# Nanobody design against a Flavobacteriaceae cytoplasmic protein

The target is a cytoplasmic protein from Flavobacteriaceae.

Target sequence: MLPDQQFLIDTAKMRMPFGKYKGTYLVDIPEYYLVWYKNKGFPEGKLGKMMGLVYELQLNGLDDVLRKIKLHF

Starting nanobody, numbered sequentially along the chain: QVQLQESGGGLVQAGGSLRLSCTTSGFTSGVYRMSWFRQAPGEEREFVGEIWNIPDITRYADSVKGRFTISRDNAKNTFYLQMNSLKTEDTAVYYCARLGVTTPPNSNDPDIPWGQGTQVTVSS

Every structure and binding effect described here is computed rather than measured.

## 1. Pro105Leu

Pro105, in the binder's CDR3, rests against target Leu62. There is reason to expect that Pro105Leu makes binding weaker than in the starting design, which remains the current lead. The variant cannot be placed reliably on the target. Leucine is also nonpolar, so the loss may reflect the shape or stiffness that proline gives the loop.

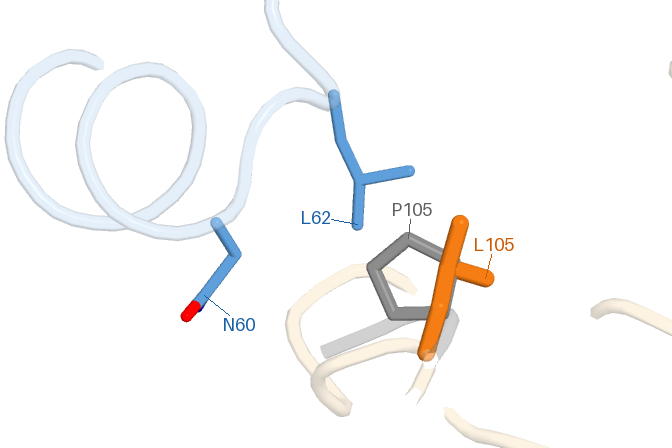
Pro105Leu, with the old side chain in gray, the new one in orange, and target Asn60 and Leu62 in blue. The close-ups each come from a single predicted structure, whose polar contacts are dashed; a bond that most other predictions lack is treated as absent in the text.

## 2. Thr58Glu

Binder Thr58, in CDR2, hydrogen-bonds through its backbone to target Lys68. The Thr58Glu variant is set against the current lead, and its predicted binding is inferior. No dependable complex emerges. Glutamate has the same backbone groups, so the effect may be indirect, perhaps through losing threonine's preference for an extended chain.

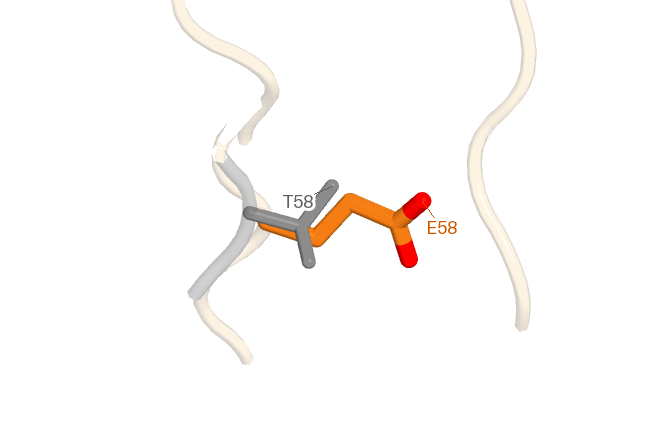
Thr58Glu, with no target residue near enough to be drawn.

## 3. Arg33Ile

Binder Arg33, in CDR1, lies against target Leu62. Arg33Ile is predicted to weaken binding greatly and is dropped. Its position on the target is uncertain. Isoleucine might seem a natural partner for leucine, but a short, branched side chain may lack the reach of arginine, whose long stem also offers nonpolar surface.

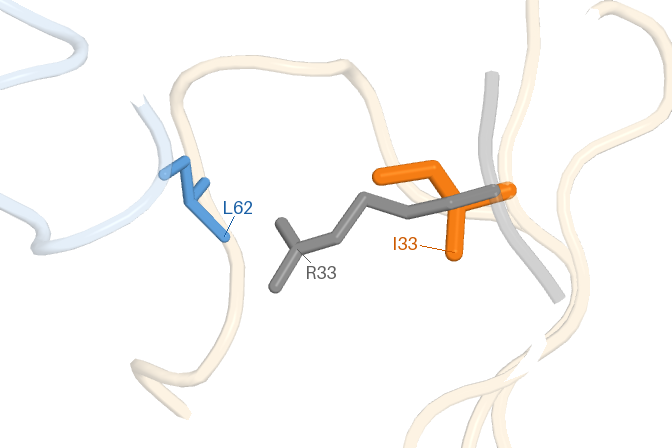
Arg33Ile beside target Leu62.

## 4. Pro55Gly

Binder Pro55, in CDR2, only grazes target His72 and Phe73. As a variant of the current lead, Pro55Gly is predicted to be a stronger binder, and it is carried forward. Glycine makes equally faint contact with those residues, so contacts do not explain the gain. Removing the proline ring may let the loop relax.

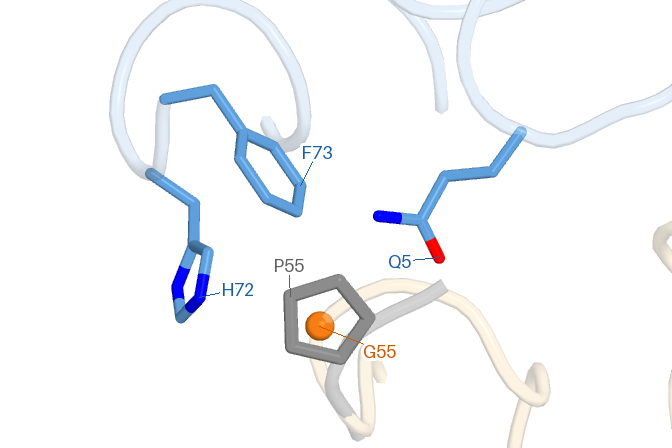
Pro55Gly near target Gln5, His72 and Phe73.

## 5. Val31Ala

Binder Val31, in CDR1, touches target Gln5 and Leu8 and shares a backbone-to-backbone hydrogen bond with target Pro3. The Val31Ala variant is expected to bind less tightly than the current lead and is not kept.

Alanine preserves those contacts, while binder Trp52 picks up target Leu8 and binder Ile54 picks up target Leu8 and Ile9. These additions do not compensate, possibly because a lone methyl group fills valine's space poorly.

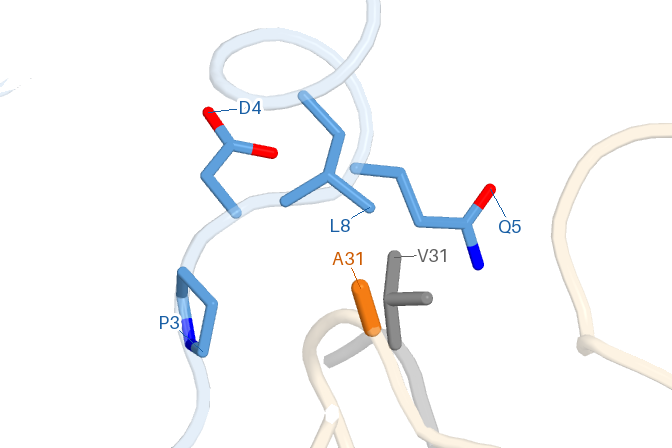
Val31Ala with target Pro3, Asp4, Gln5 and Leu8.

## 6. Val31His

Histidine now replaces the same binder valine, which meets target Pro3, Gln5 and Leu8. There is reason to expect that Val31His makes binding much weaker, so valine stays. No trustworthy arrangement of the complex is found. With alanine also unfavorable, the site seems to suit a medium-sized nonpolar group, and the histidine ring may be too bulky or too polar.

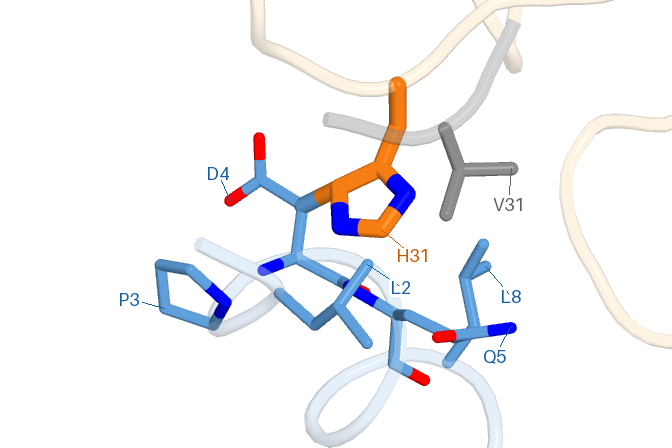
Val31His with target Leu2, Pro3, Asp4, Gln5 and Leu8.

## 7. Arg33Ile with Gly55 in place

Binder Arg33, the neighbor of target Leu62, becomes isoleucine in the design that now carries Gly55. Set against the current lead, Arg33Ile shows far inferior predicted binding and again has no reliable placement. The CDR2 change does not rescue it, which supports the idea that arginine supplies reach or polar character that isoleucine lacks.

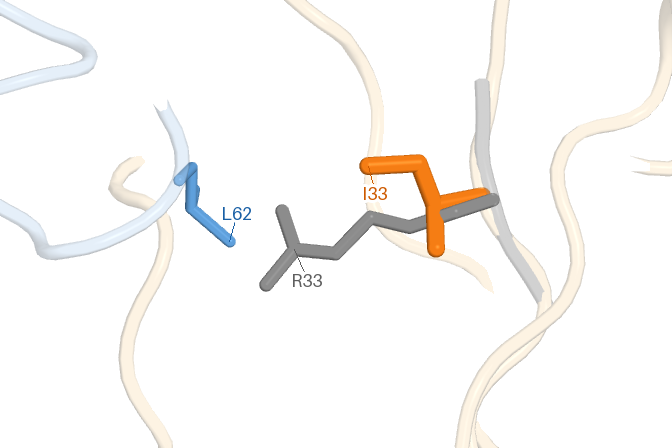
Arg33Ile laid onto the earlier design's pose, beside target Leu62.

## 8. Asp109Ser

Binder Asp109, in CDR3, has no lasting contact with the target. Asp109Ser has no appreciable effect on predicted binding, and the current lead is unchanged. Serine does not engage the target either, so the negative charge here probably matters little to the interface.

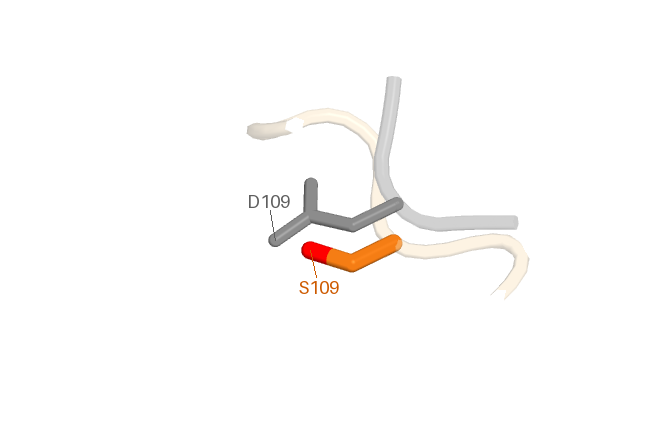
Asp109Ser, with no target residue close enough to show.

## 9. Gly55Ala

Binder Gly55 just brushes target His72 and Phe73. Gly55Ala is modelled as a stronger binder than the current lead and takes its place.

Alanine settles against target His72, and binder Ile57 gains contact with target Val65. Meanwhile, binder Arg59 loses its salt bridge to target Asp64 and its hydrogen bond to the backbone of target Gly61. Alanine may outdo both predecessors because it offers a small packing surface without proline's backbone constraint.

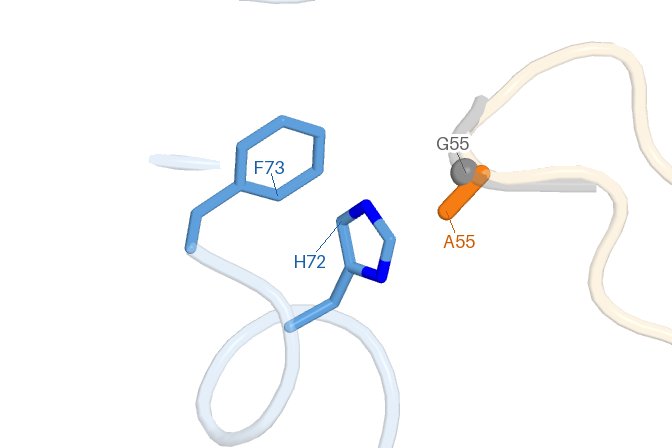
Gly55Ala beside target His72 and Phe73.

## 10. Arg59Tyr and Asp109Ser

This variant combines Arg59Tyr in CDR2 with Asp109Ser in CDR3. Binder Arg59 now leans on target Leu62, while Asp109 has no consistent target partner. The variant is predicted to bind more tightly than the current lead, and both mutations are carried forward.

Tyr59 lies along target Asp64, Val65 and Lys68, hydrogen-bonding to Asp64 and to the backbone of Val65. Ser109 makes no lasting contact. Since Asp109Ser alone is neutral in variant 8, tyrosine probably supplies the gain: its ring can cover the helix surface while its hydroxyl serves polar partners.

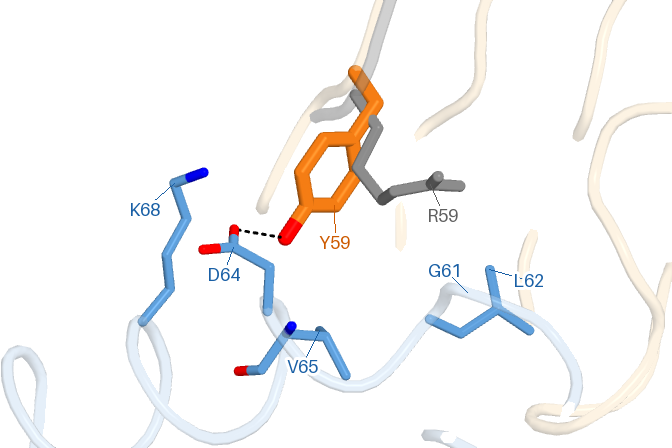
Arg59Tyr with target Gly61, Leu62, Asp64, Val65 and Lys68.

## 11. Ile57Thr

Binder Ile57, in CDR2, sits against Val65, Lys68 and Ile69 on a target helix. There is reason to expect that Ile57Thr makes binding weaker, and it is set aside. Threonine keeps Val65 and Lys68 but loses Ile69, which binder Ala55 now touches. The smaller, more polar side chain probably covers this largely nonpolar patch less well.

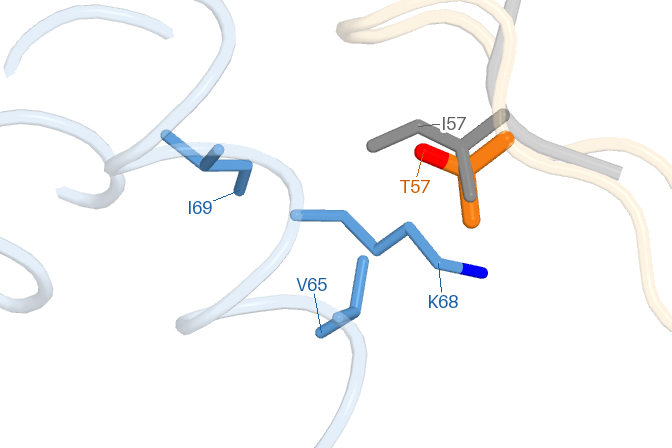
Ile57Thr against target Val65, Lys68 and Ile69.

## 12. Ile54Arg

Binder Ile54, also in CDR2, contacts target Gln5, Ile69 and Phe73. When Ile54Arg is set against the current lead, its computed binding is far inferior, so isoleucine is retained. The variant has no well-defined binding position. A long, charged side chain is likely hard to bury beside the target's isoleucine and phenylalanine.

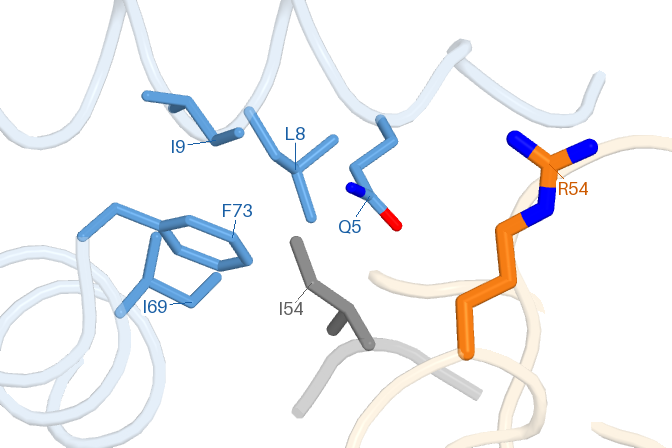
Ile54Arg laid onto the earlier design's pose, among target Gln5, Leu8, Ile9, Ile69 and Phe73.

## 13. Thr102Asn

Binder Thr102, in CDR3, presses against target Glu56 and hydrogen-bonds through its backbone to target Asn60. Thr102Asn sharply weakens predicted binding and is discarded. The hydrogen bond survives, but the Glu56 contact disappears. Threonine's branched shape and methyl group may provide a fit that asparagine cannot, although the lost contact may not explain so large a drop.

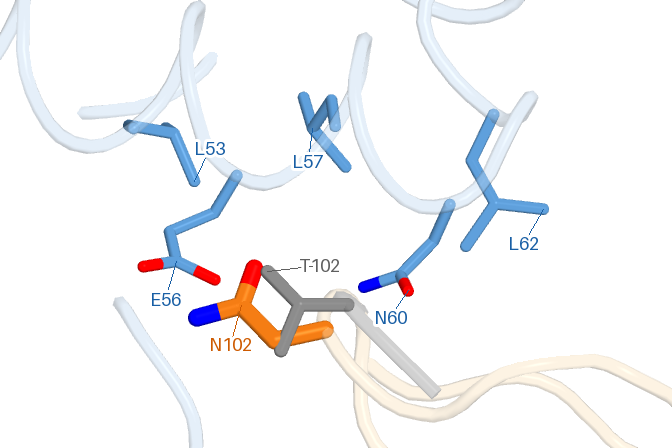
Thr102Asn with target Leu53, Glu56, Leu57, Asn60 and Leu62.

## 14. Pro104Ser

Binder Pro104, in CDR3, rests on target Asn60. As a variant of the current lead, Pro104Ser is predicted to be about equally effective, and it is not adopted. Serine only skims Asn60, which suggests that close packing at this position contributes little.

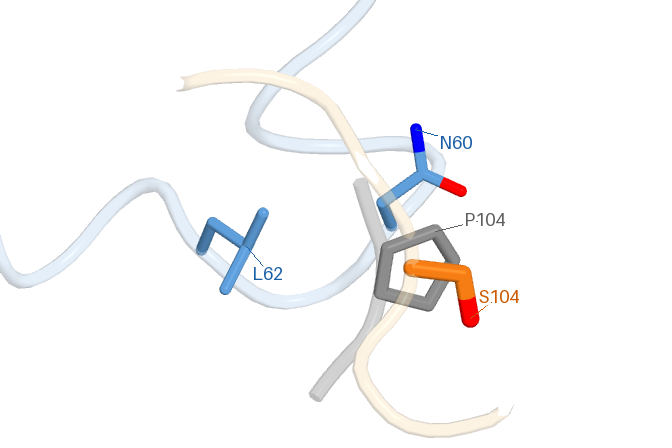
Pro104Ser near target Asn60 and Leu62.

## 15. Trp52Asp and Ile54Met

Trp52Asp and Ile54Met come together in CDR2, where binder Trp52 touches target Val65 and binder Ile54 touches target Gln5, Ile69 and Phe73. The variant is expected to bind far less tightly than the current lead, and neither mutation is kept.

Its contacts cannot be assigned with confidence. Trading a large aromatic ring for a small acid could remove nonpolar cover, and flexible methionine could fit less snugly than isoleucine. Neither is tested alone, so their effects cannot be separated.

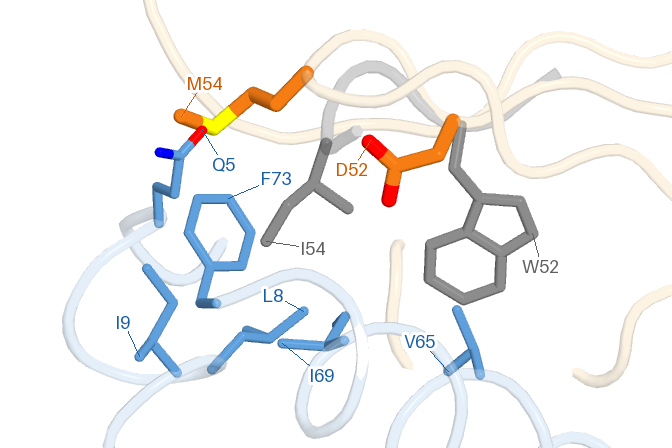
Trp52Asp and Ile54Met laid onto the earlier design's pose, with target Gln5, Leu8, Ile9, Val65, Ile69 and Phe73.

## 16. Thr28Asn

Binder Thr28, in CDR1, makes only glancing contact with target Leu2. There is reason to expect that Thr28Asn makes binding neither appreciably stronger nor weaker, and the current lead stands. Asparagine has no persistent target contact, so the original touch appears dispensable.

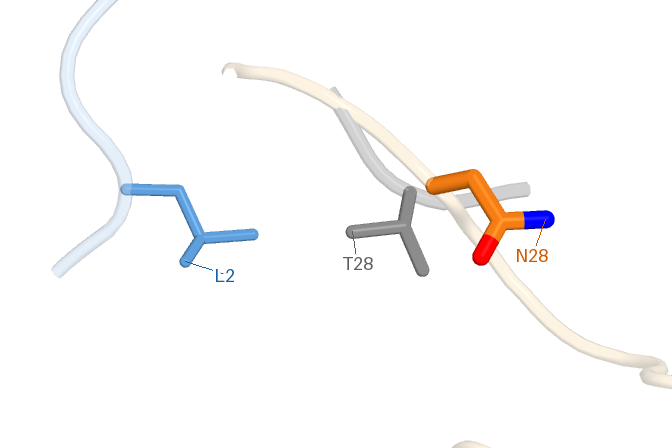
Thr28Asn near target Leu2.

## 17. Val101Met

Binder Val101, in CDR3, sits against target Pro3. The Val101Met variant is compared with the current lead, and its modelled binding is inferior, so valine remains. Methionine keeps Pro3 and also reaches target Leu8 and Leu53, so the contacts alone do not explain the loss. The longer chain may crowd the interface or pay a price for being held still.

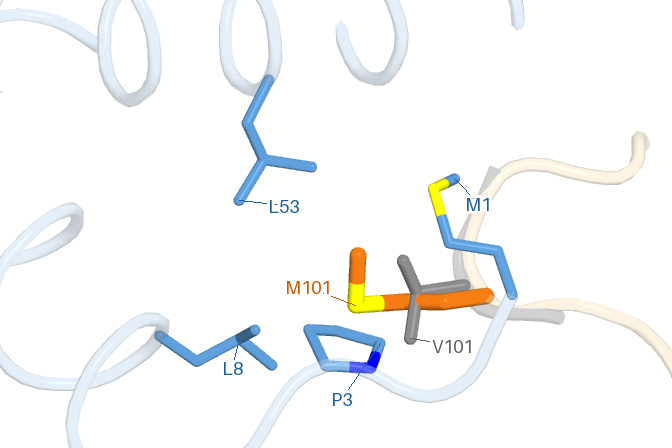
Val101Met with target Met1, Pro3, Leu8 and Leu53.

## The final design and what the target wants

The best design overall is variant 10, which differs from the start by Pro55Ala (reached through glycine), Arg59Tyr and Asp109Ser. Its predicted binding is far better than the starting nanobody's, and its interface is modelled with confidence.

Final sequence: QVQLQESGGGLVQAGGSLRLSCTTSGFTSGVYRMSWFRQAPGEEREFVGEIWNIADITYYADSVKGRFTISRDNAKNTFYLQMNSLKTEDTAVYYCARLGVTTPPNSNSPDIPWGQGTQVTVSS

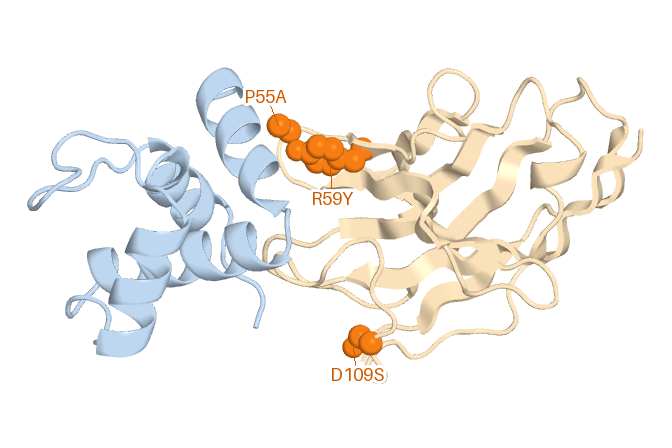
The whole final complex, with the target in pale blue, the binder in pale orange and the side chains that differ from the start as orange spheres.

The predictions favor a largely nonpolar CDR2 over target Val65, Lys68, Ile69, His72 and Phe73. Binder Ile54 and Ile57 supply branched hydrophobic side chains, alongside Trp52, whose individual contribution is untested. At binder position 55, alanine is preferred to glycine, and glycine to proline. Position 59 appears to suit tyrosine, which combines packing with hydrogen bonds to target Asp64 and Val65.

In the binder's other loops, the predictions favor compact valines at 31 and 101 near target Pro3, threonine at 102 against target Glu56 and Asn60, and Arg33 and Pro105 against target Leu62. Binder positions 28, 104 and 109 tolerate the small polar replacements tried.

The predictions argue against introducing charge at binder positions 54 or 58, making 57 smaller and polar, replacing Val31 with a smaller or bulkier residue, or swapping Arg33 for a short hydrophobic one. Val31Ala and Val101Met both add contacts yet lower predicted binding, so this target seems to reward how well a side chain fits more than how many residues the binder touches.